# Side-chain changes in a minibinder for phosphohistidine phosphatase

The target is phosphohistidine phosphatase from Sphingobacteriaceae.

Target sequence: MAKQLVLVRHGKSDWAASGTADFDRPLNHRGNKNAPEMAERMSKRELIPELLVSSPAKRALTTAKHFAETWNIPKESILKEPSIYEANTNALLAVVNKLDPQYDRVALFGHNPGLTDFLNYLADAHIYNLPTASVVYIDFPFDDWSLVSHHTGSLWLFDYPKNTDPV

Starting binder sequence: QPETIYDEESVEPLVAIAAETVRWKGHEMSEAEKEALRREFRERLAAIDADGDLTPEEKKAKMREELGAAVERFLARQ

Here is the predicted structure of the unmutated complex.
């Protein structure tokens, strides 16, 4: 009944080769390693989301596909949401406010600084920076995504690849 | 069907949500604070509902803003 929003910053990416657009930048070796490791940590805690929504940028979508594979979620079910690419808080909030109410736990795969700013906007978390491949769980004391707003969330879990003692 | 006239039952879920949000952040609303919030929501939401220039989606967005604003104002006084 309560809603839980999961924010995932894409894994570490390579510098674009000469002529490669930012949208097409791939994950590097570390990004491809960290993404399934973080997904596995969440699986062991029984924290698998019901729906994955991703920026269509290559690095975010590849991260989402790693998580989906580890979680046995069909990659084809990942919703591509262009407005998450380079989104600010207002754009991210609009995506969340329109989520289907049948889903209680939804993951967004996106980018900084937008995701860090959005976490702090929702939950007053005072997090300076979400590292690449960070996973954040934000709880809301209501069952309506359209009520998600400033100050209405509470940070429940924050984890990242080098964290040895997640919250 | 005419829209339902705003009454106390229409705001009670929002007051409960605001109080629970504040509780999850480590604070407790007093009954006096809840009553003040009830009056505030009644006035603001009635104004939103009556605004003929707003679409249903715009009304929902403004109600959402009022919830966040109420939480913010309470937290600022703590």
């Amino acid at each position: 009944m309560a809603k839980q929003l999961v924010l995932v910053r894409h894994g570490k990416s390579d510098w674009a080769a000469s002529g490669t657009a930012d949208f097409d930048r791939p994950l590097n070796h570390r990004g491809n390693k960290n993404a399934p490791e973080m997904a596995e940590r969440m699986s062991k805690r029984e924290l698998i989301p019901e729906l994955l929504v991703s920026s269509p940028a290559k690095r975010a979508l590849t991260t989402a596909k790693h998580f989906a594979e580890t979680w046995n979620i069909p990659k084809e079910s990942i919703l591509k949401e262009p407005s998450i690419y380079e989104a600010n808080t207002n754009a991210l909030l609009a995506v969340v406010n329109k989520l289907d109410p049948q889903y209680d736990r939804v993951a967004l795969f996106g980018h900084n600084p937008g995701l860090t700013d959005f976490l702090n906007y929702l939950a007053d978390a005072h997090i300076y920076n979400l590292p690449t491949a960070s996973v954040v769980y934000i709880d809301f004391p209501f069952d309506d995504w359209s009520l998600v707003s400033h100050h209405t969330g509470s940070l429940w879990l924050f984890d990242y690849p080098k964290n040895t003692d997640p919250v | 069907q005419p829209e339902t006239i705003y009454d106390e039952e229409s705001v009670e879920p929002l007051v409960a949500i605001a109080a629970e949000t504040v509780r999850w952040k480590g604070h407790e609303m007093s009954e006096a604070e809840k009553e003040a919030l009830r009056r505030e929501f009644r006035e603001r939401l009635a104004a939103i509902d009556a605004d003929g220039d707003l679409t249903p989606e715009e009304k929902k967005a403004k109600m959402r803003e009022e919830l966040g604003a109420a939480v913010e104002r309470f937290l600022a006084r703590q």

All structures and outcomes described here are model predictions, and none comes from an experiment.

## W24H

What happens when Trp24, in the binder's first helix, becomes histidine? The mutant scores below the reference, meaning the best design so far, here the starting sequence. Trp24 lies against target Asp139, Phe140 and Pro141, whereas the mutant cannot be placed reliably on the target. This sequence may depend on the broad indole surface to settle into position.

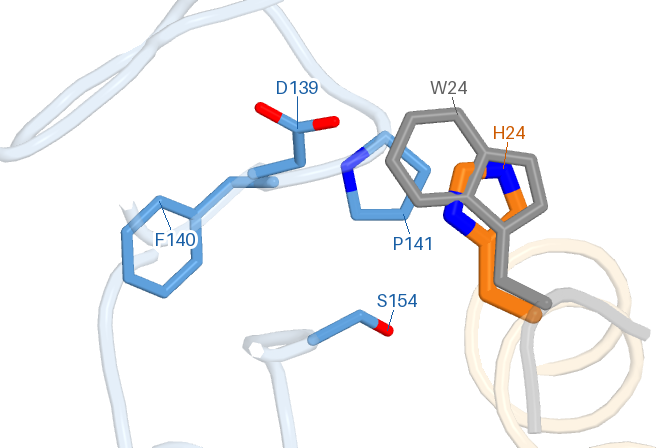
W24H beside target Asp139, Phe140 and Pro141, with the old side chain gray, the new one orange and target residues blue. Throughout, dashed lines are the polar contacts of just the one model drawn; a bond that most other predictions lack is treated as absent in the text.

## G68A

Does it matter if Gly68, in the binder's third helix, gains a methyl group? The alanine mutant scores about level with the reference and is not kept. Glycine only grazes target Ser149, His150 and His151, while alanine rests against His150. There seems to be room for the methyl, but little to gain from it.

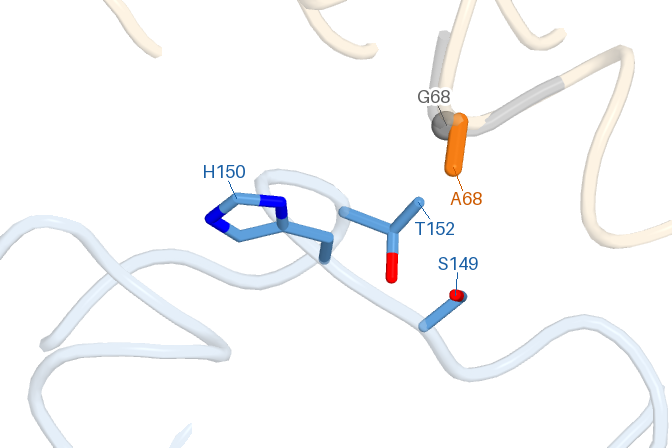
G68A with target Ser149, His150 and Thr152.

## R64E

How does the binder fare with glutamate replacing Arg64 in helix 3? The change is predicted to diminish binding. Arg64 hydrogen-bonds to target Asn97 and the backbone of Ser146, and packs against Asn97 and the stretch from Ser146 to Ser149. The mutant has no dependable binding geometry, plausibly because glutamate is shorter and cannot donate those hydrogen bonds.

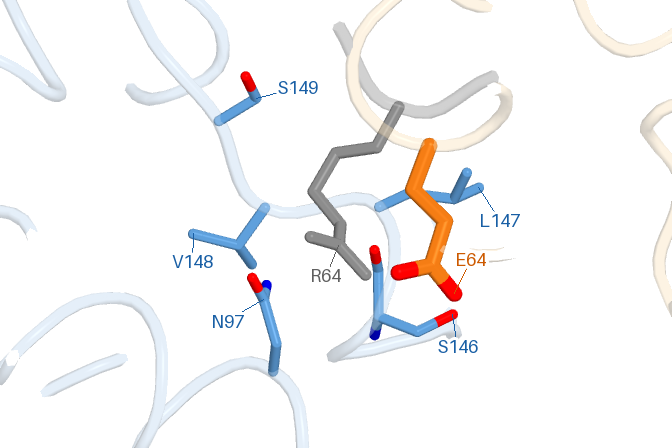
R64E laid onto the reference pose, with target Asn97 and Ser146 through Ser149.

## R64T

What if binder Arg64 becomes threonine instead? The calculation disfavors this mutant and leaves its placement uncertain. Threonine brings no negative charge, so charge reversal is unlikely to be the whole problem at this position. Its short, branched side chain probably cannot span target Asn97 and the Ser146 backbone as arginine does.

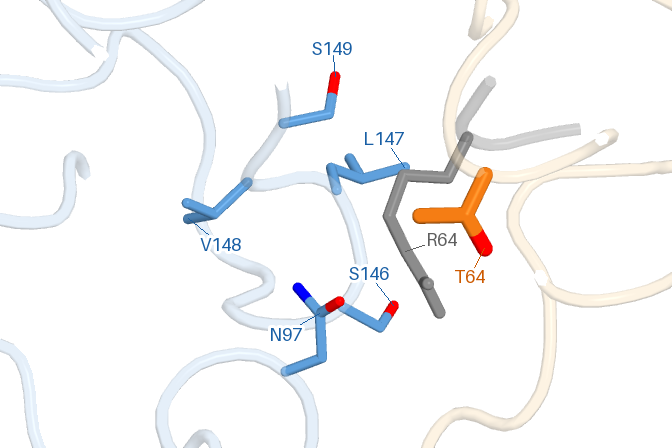
R64T near target Asn97 and Ser146 through Ser149.

## K25D

What follows from turning Lys25, in binder helix 1, into aspartate? The mutant scores below the reference. Lysine forms a salt bridge with target Asp124 and hydrogen bonds to the backbone of His151 and Gly153, while aspartate yields no convincing complex. A short acidic side chain would be expected to lose those bonds and could repel Asp124.

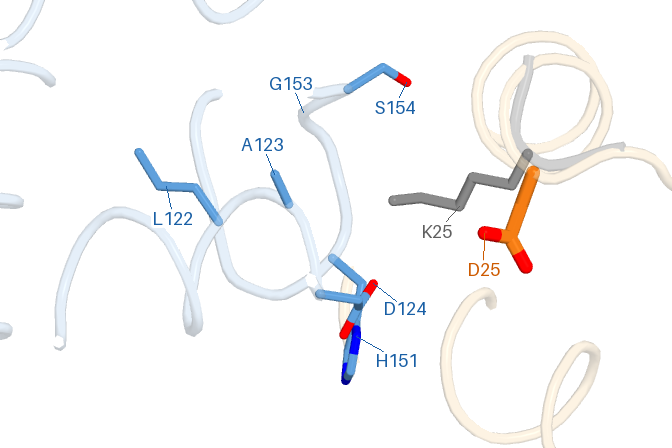
K25D laid onto the reference pose, near target Asp124, His151 and Gly153.

## R64H

How does histidine compare with the binder's Arg64? It is predicted to diminish binding. The arginine's contacts with target Asn97 and Ser146 through Ser149 give way to an uncertain arrangement. Histidine can donate a hydrogen bond, so the three replacements together suggest that the site needs arginine's reach and multiple donors.

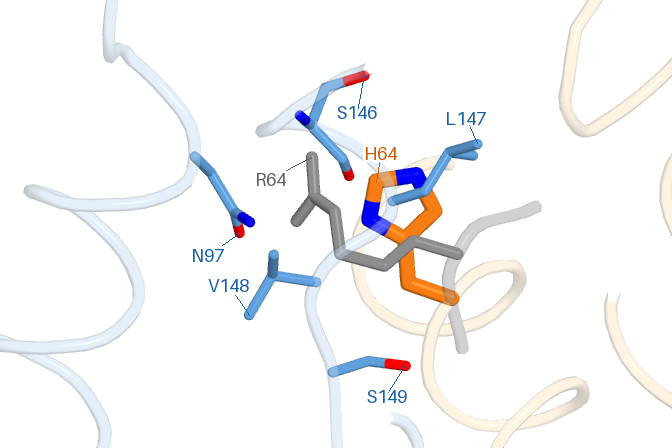
R64H alongside target Asn97 and Ser146 through Ser149.

## K60Q

What does glutamine do in place of Lys60, in binder helix 3? This change is disfavored by the calculation. Lysine hydrogen-bonds to target Ser146, and the mutant finds no well-defined position on the target. Glutamine can also form hydrogen bonds, which points to lysine's positive charge or greater length as the missing feature.

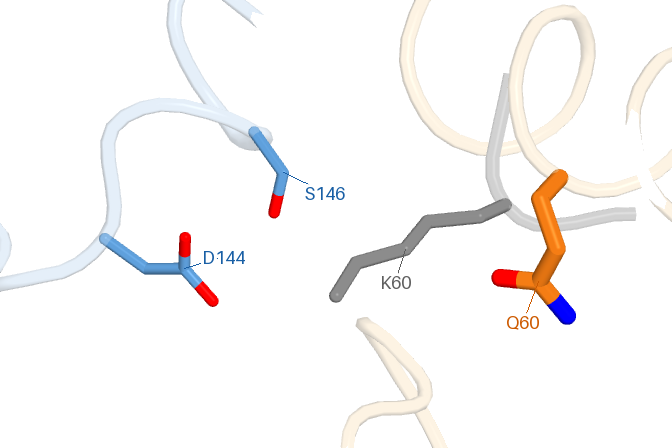
K60Q with target Asp144 and Ser146.

## E72D

What is the effect of shortening Glu72, in binder helix 3, to aspartate? Predicted binding diminishes. Glutamate rests against target His151, but with aspartate the complex is too uncertain to assign contacts. Since the charge is preserved, the lost methylene and the reach it provides are the likelier cause.

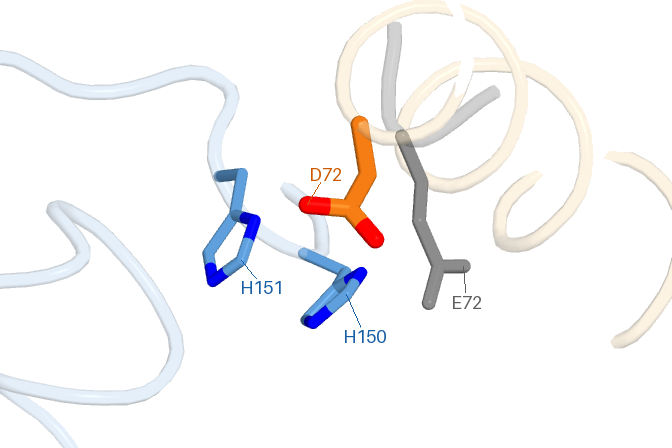
E72D beside target His150 and His151.

## K60R

Where does arginine rank as a replacement for binder Lys60? It scores about the same as the reference, so lysine stays. The hydrogen bond to target Ser146 disappears, and arginine makes no lasting contact in its place. Taken with K60Q, this suggests that a long, positive side chain matters more than that particular bond, perhaps because target Asp144 is nearby.

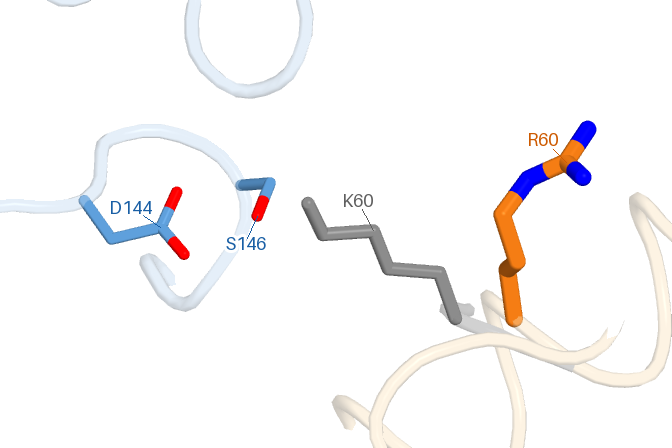
K60R near target Asp144 and Ser146.

## W24M

How does the binder respond when Trp24 becomes methionine? The mutant scores below the reference. Tryptophan's packing against target Asp139, Phe140 and Pro141 is replaced by no trustworthy arrangement. In the starting sequence, a flexible hydrophobic side chain apparently cannot stand in for the flat ring system.

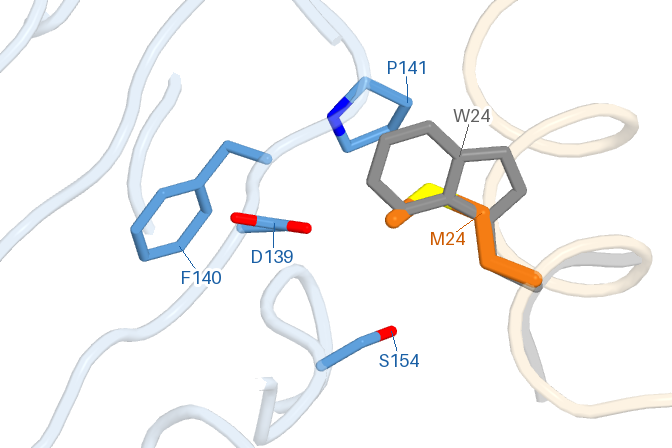
W24M with target Asp139, Phe140 and Pro141.

## T21V

What comes of swapping Thr21, in binder helix 1, for valine? The change is predicted to boost binding, and this mutant becomes the reference. Threonine packs only against target Thr152, while valine also meets Pro141 and Phe142. Elsewhere, the backbone of binder Ala69 gains a hydrogen bond to target His150. Valine has nearly threonine's shape, with a methyl in place of the hydroxyl, which probably suits the nonpolar proline and phenylalanine rings better.

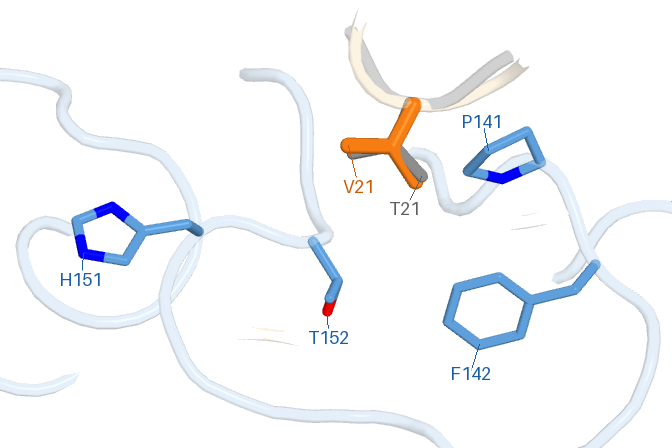
T21V among target Pro141, Phe142 and Thr152.

## V21I

What if the binder's new Val21 grows to isoleucine? The calculation has no clear preference, and valine is retained. Isoleucine keeps target Pro141 and Thr152 but loses Phe142. The backbone hydrogen bonds from binder Arg64 to target Ser149 and from binder Ala69 to target His150 also disappear. The contacts do not explain why these losses cost so little.

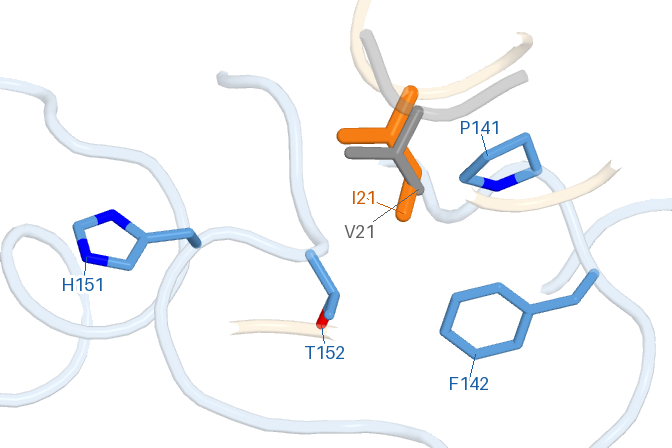
V21I among target Pro141, Phe142 and Thr152.

## E65D

How does trimming Glu65 to aspartate, in binder helix 3, turn out? The mutant scores above the reference and replaces it. Glu65 engages target His150 only through a backbone hydrogen bond. Asp65 keeps that bond, adds one from its side chain and packs against the histidine. The shorter side chain seems to hold the carboxylate at a suitable distance from the ring.

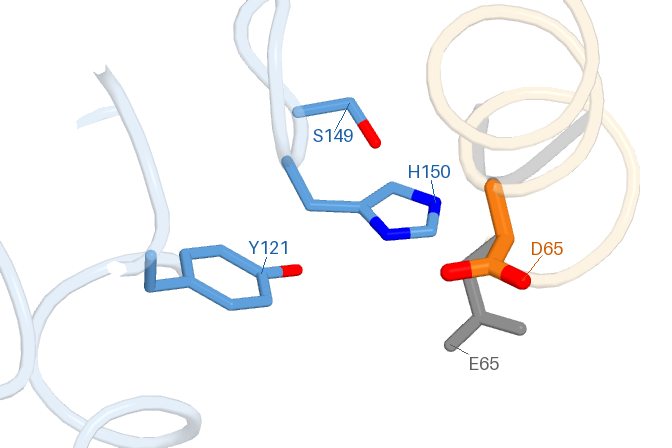
E65D with target Tyr121, Ser149 and His150.

## E20Q

What happens if Glu20, in binder helix 1, becomes its amide, glutamine? The calculation strongly disfavors the change, and Glu20 stays. Both residues lie against target Pro141, so the contacts do not account for the large drop. The negative charge may matter through longer-range electrostatics or interactions within the binder.

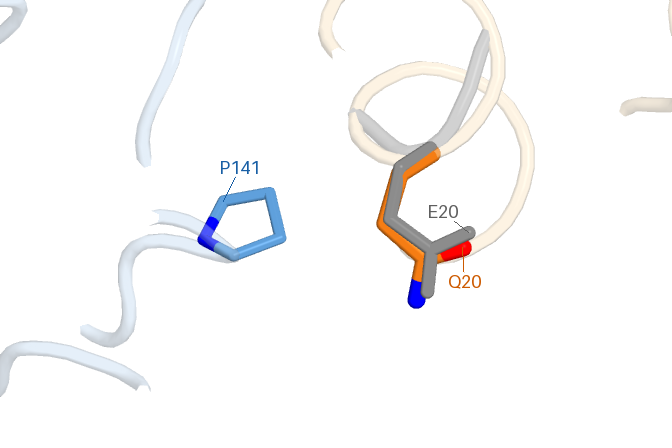
E20Q next to target Pro141.

## E40A

Does replacing Glu40 with alanine, in binder helix 2, make a difference? It is predicted to boost binding, and it joins T21V/E65D in the reference. Neither side chain has a persistent contact with the target, although binder Arg64 gains packing against target Ser149. Any benefit is presumably indirect, perhaps from alanine's strong helix preference or the removal of a charge.

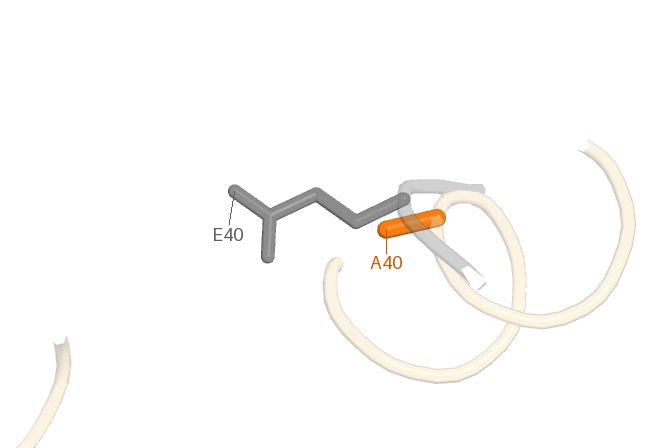
E40A in close-up, with no target residue near enough to draw.

## E72N

How does asparagine fare in place of binder Glu72? It scores far below the reference and is discarded. Asn72 still packs against target His151 and even adds a hydrogen bond to it, but the backbones of binder Asp65 and Ala69 lose their bonds to target His150. Aspartate and asparagine are both shorter than glutamate, so length may be what lets this position meet His151 without disturbing neighboring contacts.

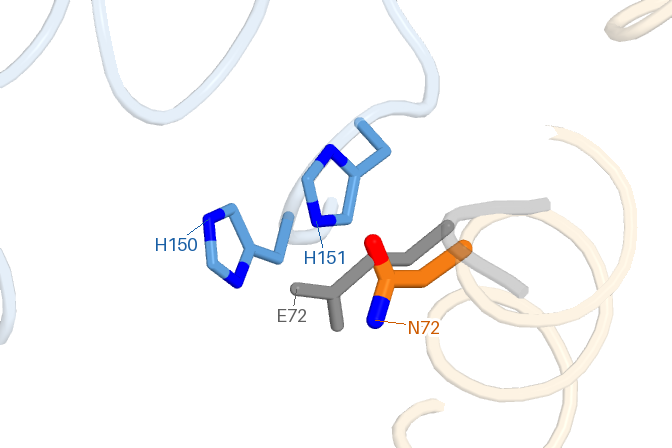
E72N beside target His150 and His151.

## W24H again

What does W24H do in a binder that now carries T21V/E40A/E65D? This time the calculation favors it, and the mutant becomes the reference. His24 keeps the contact with target Pro141 and gives up Asp139 and Phe140, while binder Tyr6 gains packing against target Leu147.

The same change scores below the starting design, so its effect depends on the surrounding sequence. A binder better anchored elsewhere may be free to settle differently around a smaller ring, but no mutant isolates which earlier change allows this.

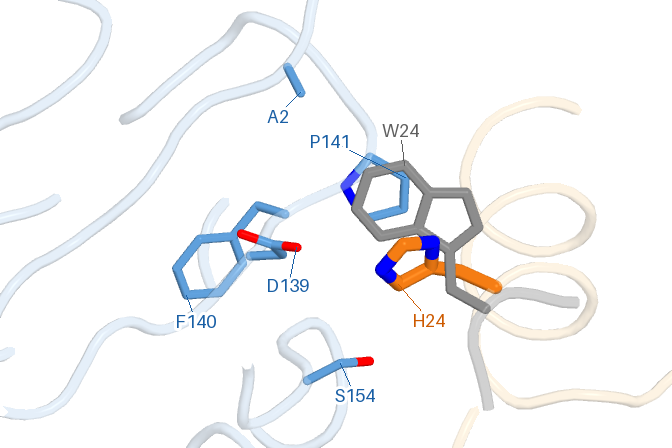
W24H near target Asp139, Phe140 and Pro141.

## V21I again

With His24 in the binder, how does isoleucine compare with Val21? The two again score about equally, and valine stays. Both touch target Pro141, Phe142 and Thr152, but in the mutant binder Tyr6 loses its packing against target Leu147, as does binder Arg64 against target Val148. The extra carbon appears to be tolerated without offering an advantage.

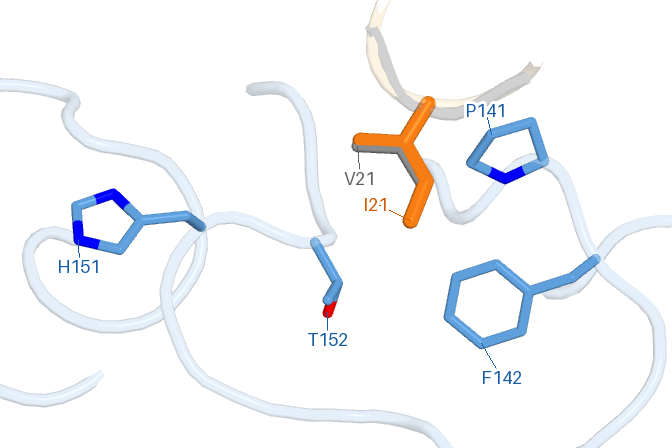
V21I with target Pro141, Phe142 and Thr152.

## The final design and what the target favors

The best design carries T21V/W24H/E40A/E65D. It scores far above the starting binder, and its interface is predicted with confidence.

Final binder sequence: QPETIYDEESVEPLVAIAAEVVRHKGHEMSEAEKEALRRAFRERLAAIDADGDLTPEEKKAKMRDELGAAVERFLARQ

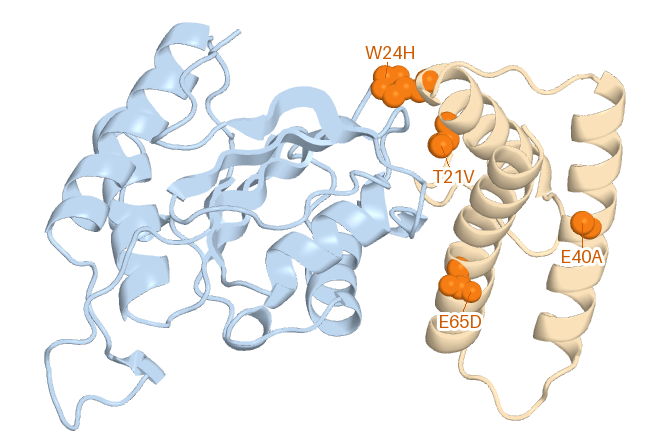
The whole final complex, with the target pale blue, the binder pale orange and side chains that differ from the start as orange spheres.

On binder helix 1, the predictions favor a nonpolar side chain at position 21, valine or equally isoleucine, against target Pro141, Phe142 and Thr152. Binder Ile17, an acidic Glu20 and a ring at position 24 surround that contact, with histidine preferred to tryptophan only in the later sequence. Binder Lys25 donates a hydrogen bond to the backbone of target Gly153. Binder Leu14, along with loop residues Ile5 and Tyr6, covers target Leu147.

On helix 3, they favor arginine at position 64 to reach target Asn97 and Ser146 through Ser149, and a long, positive side chain at position 60. Binder Asp65 and the Ala69 backbone hydrogen-bond to target His150. Binder Leu67 meets target Thr152, while binder Val71 and Glu72 rest against target His151.

The predictions argue against shorter side chains at binder positions 64 and 72, aspartate at 25, and neutral glutamine at 20 or 60. They also caution against judging a change by its own contacts alone, since a new hydrogen bond can come with losses elsewhere in the interface.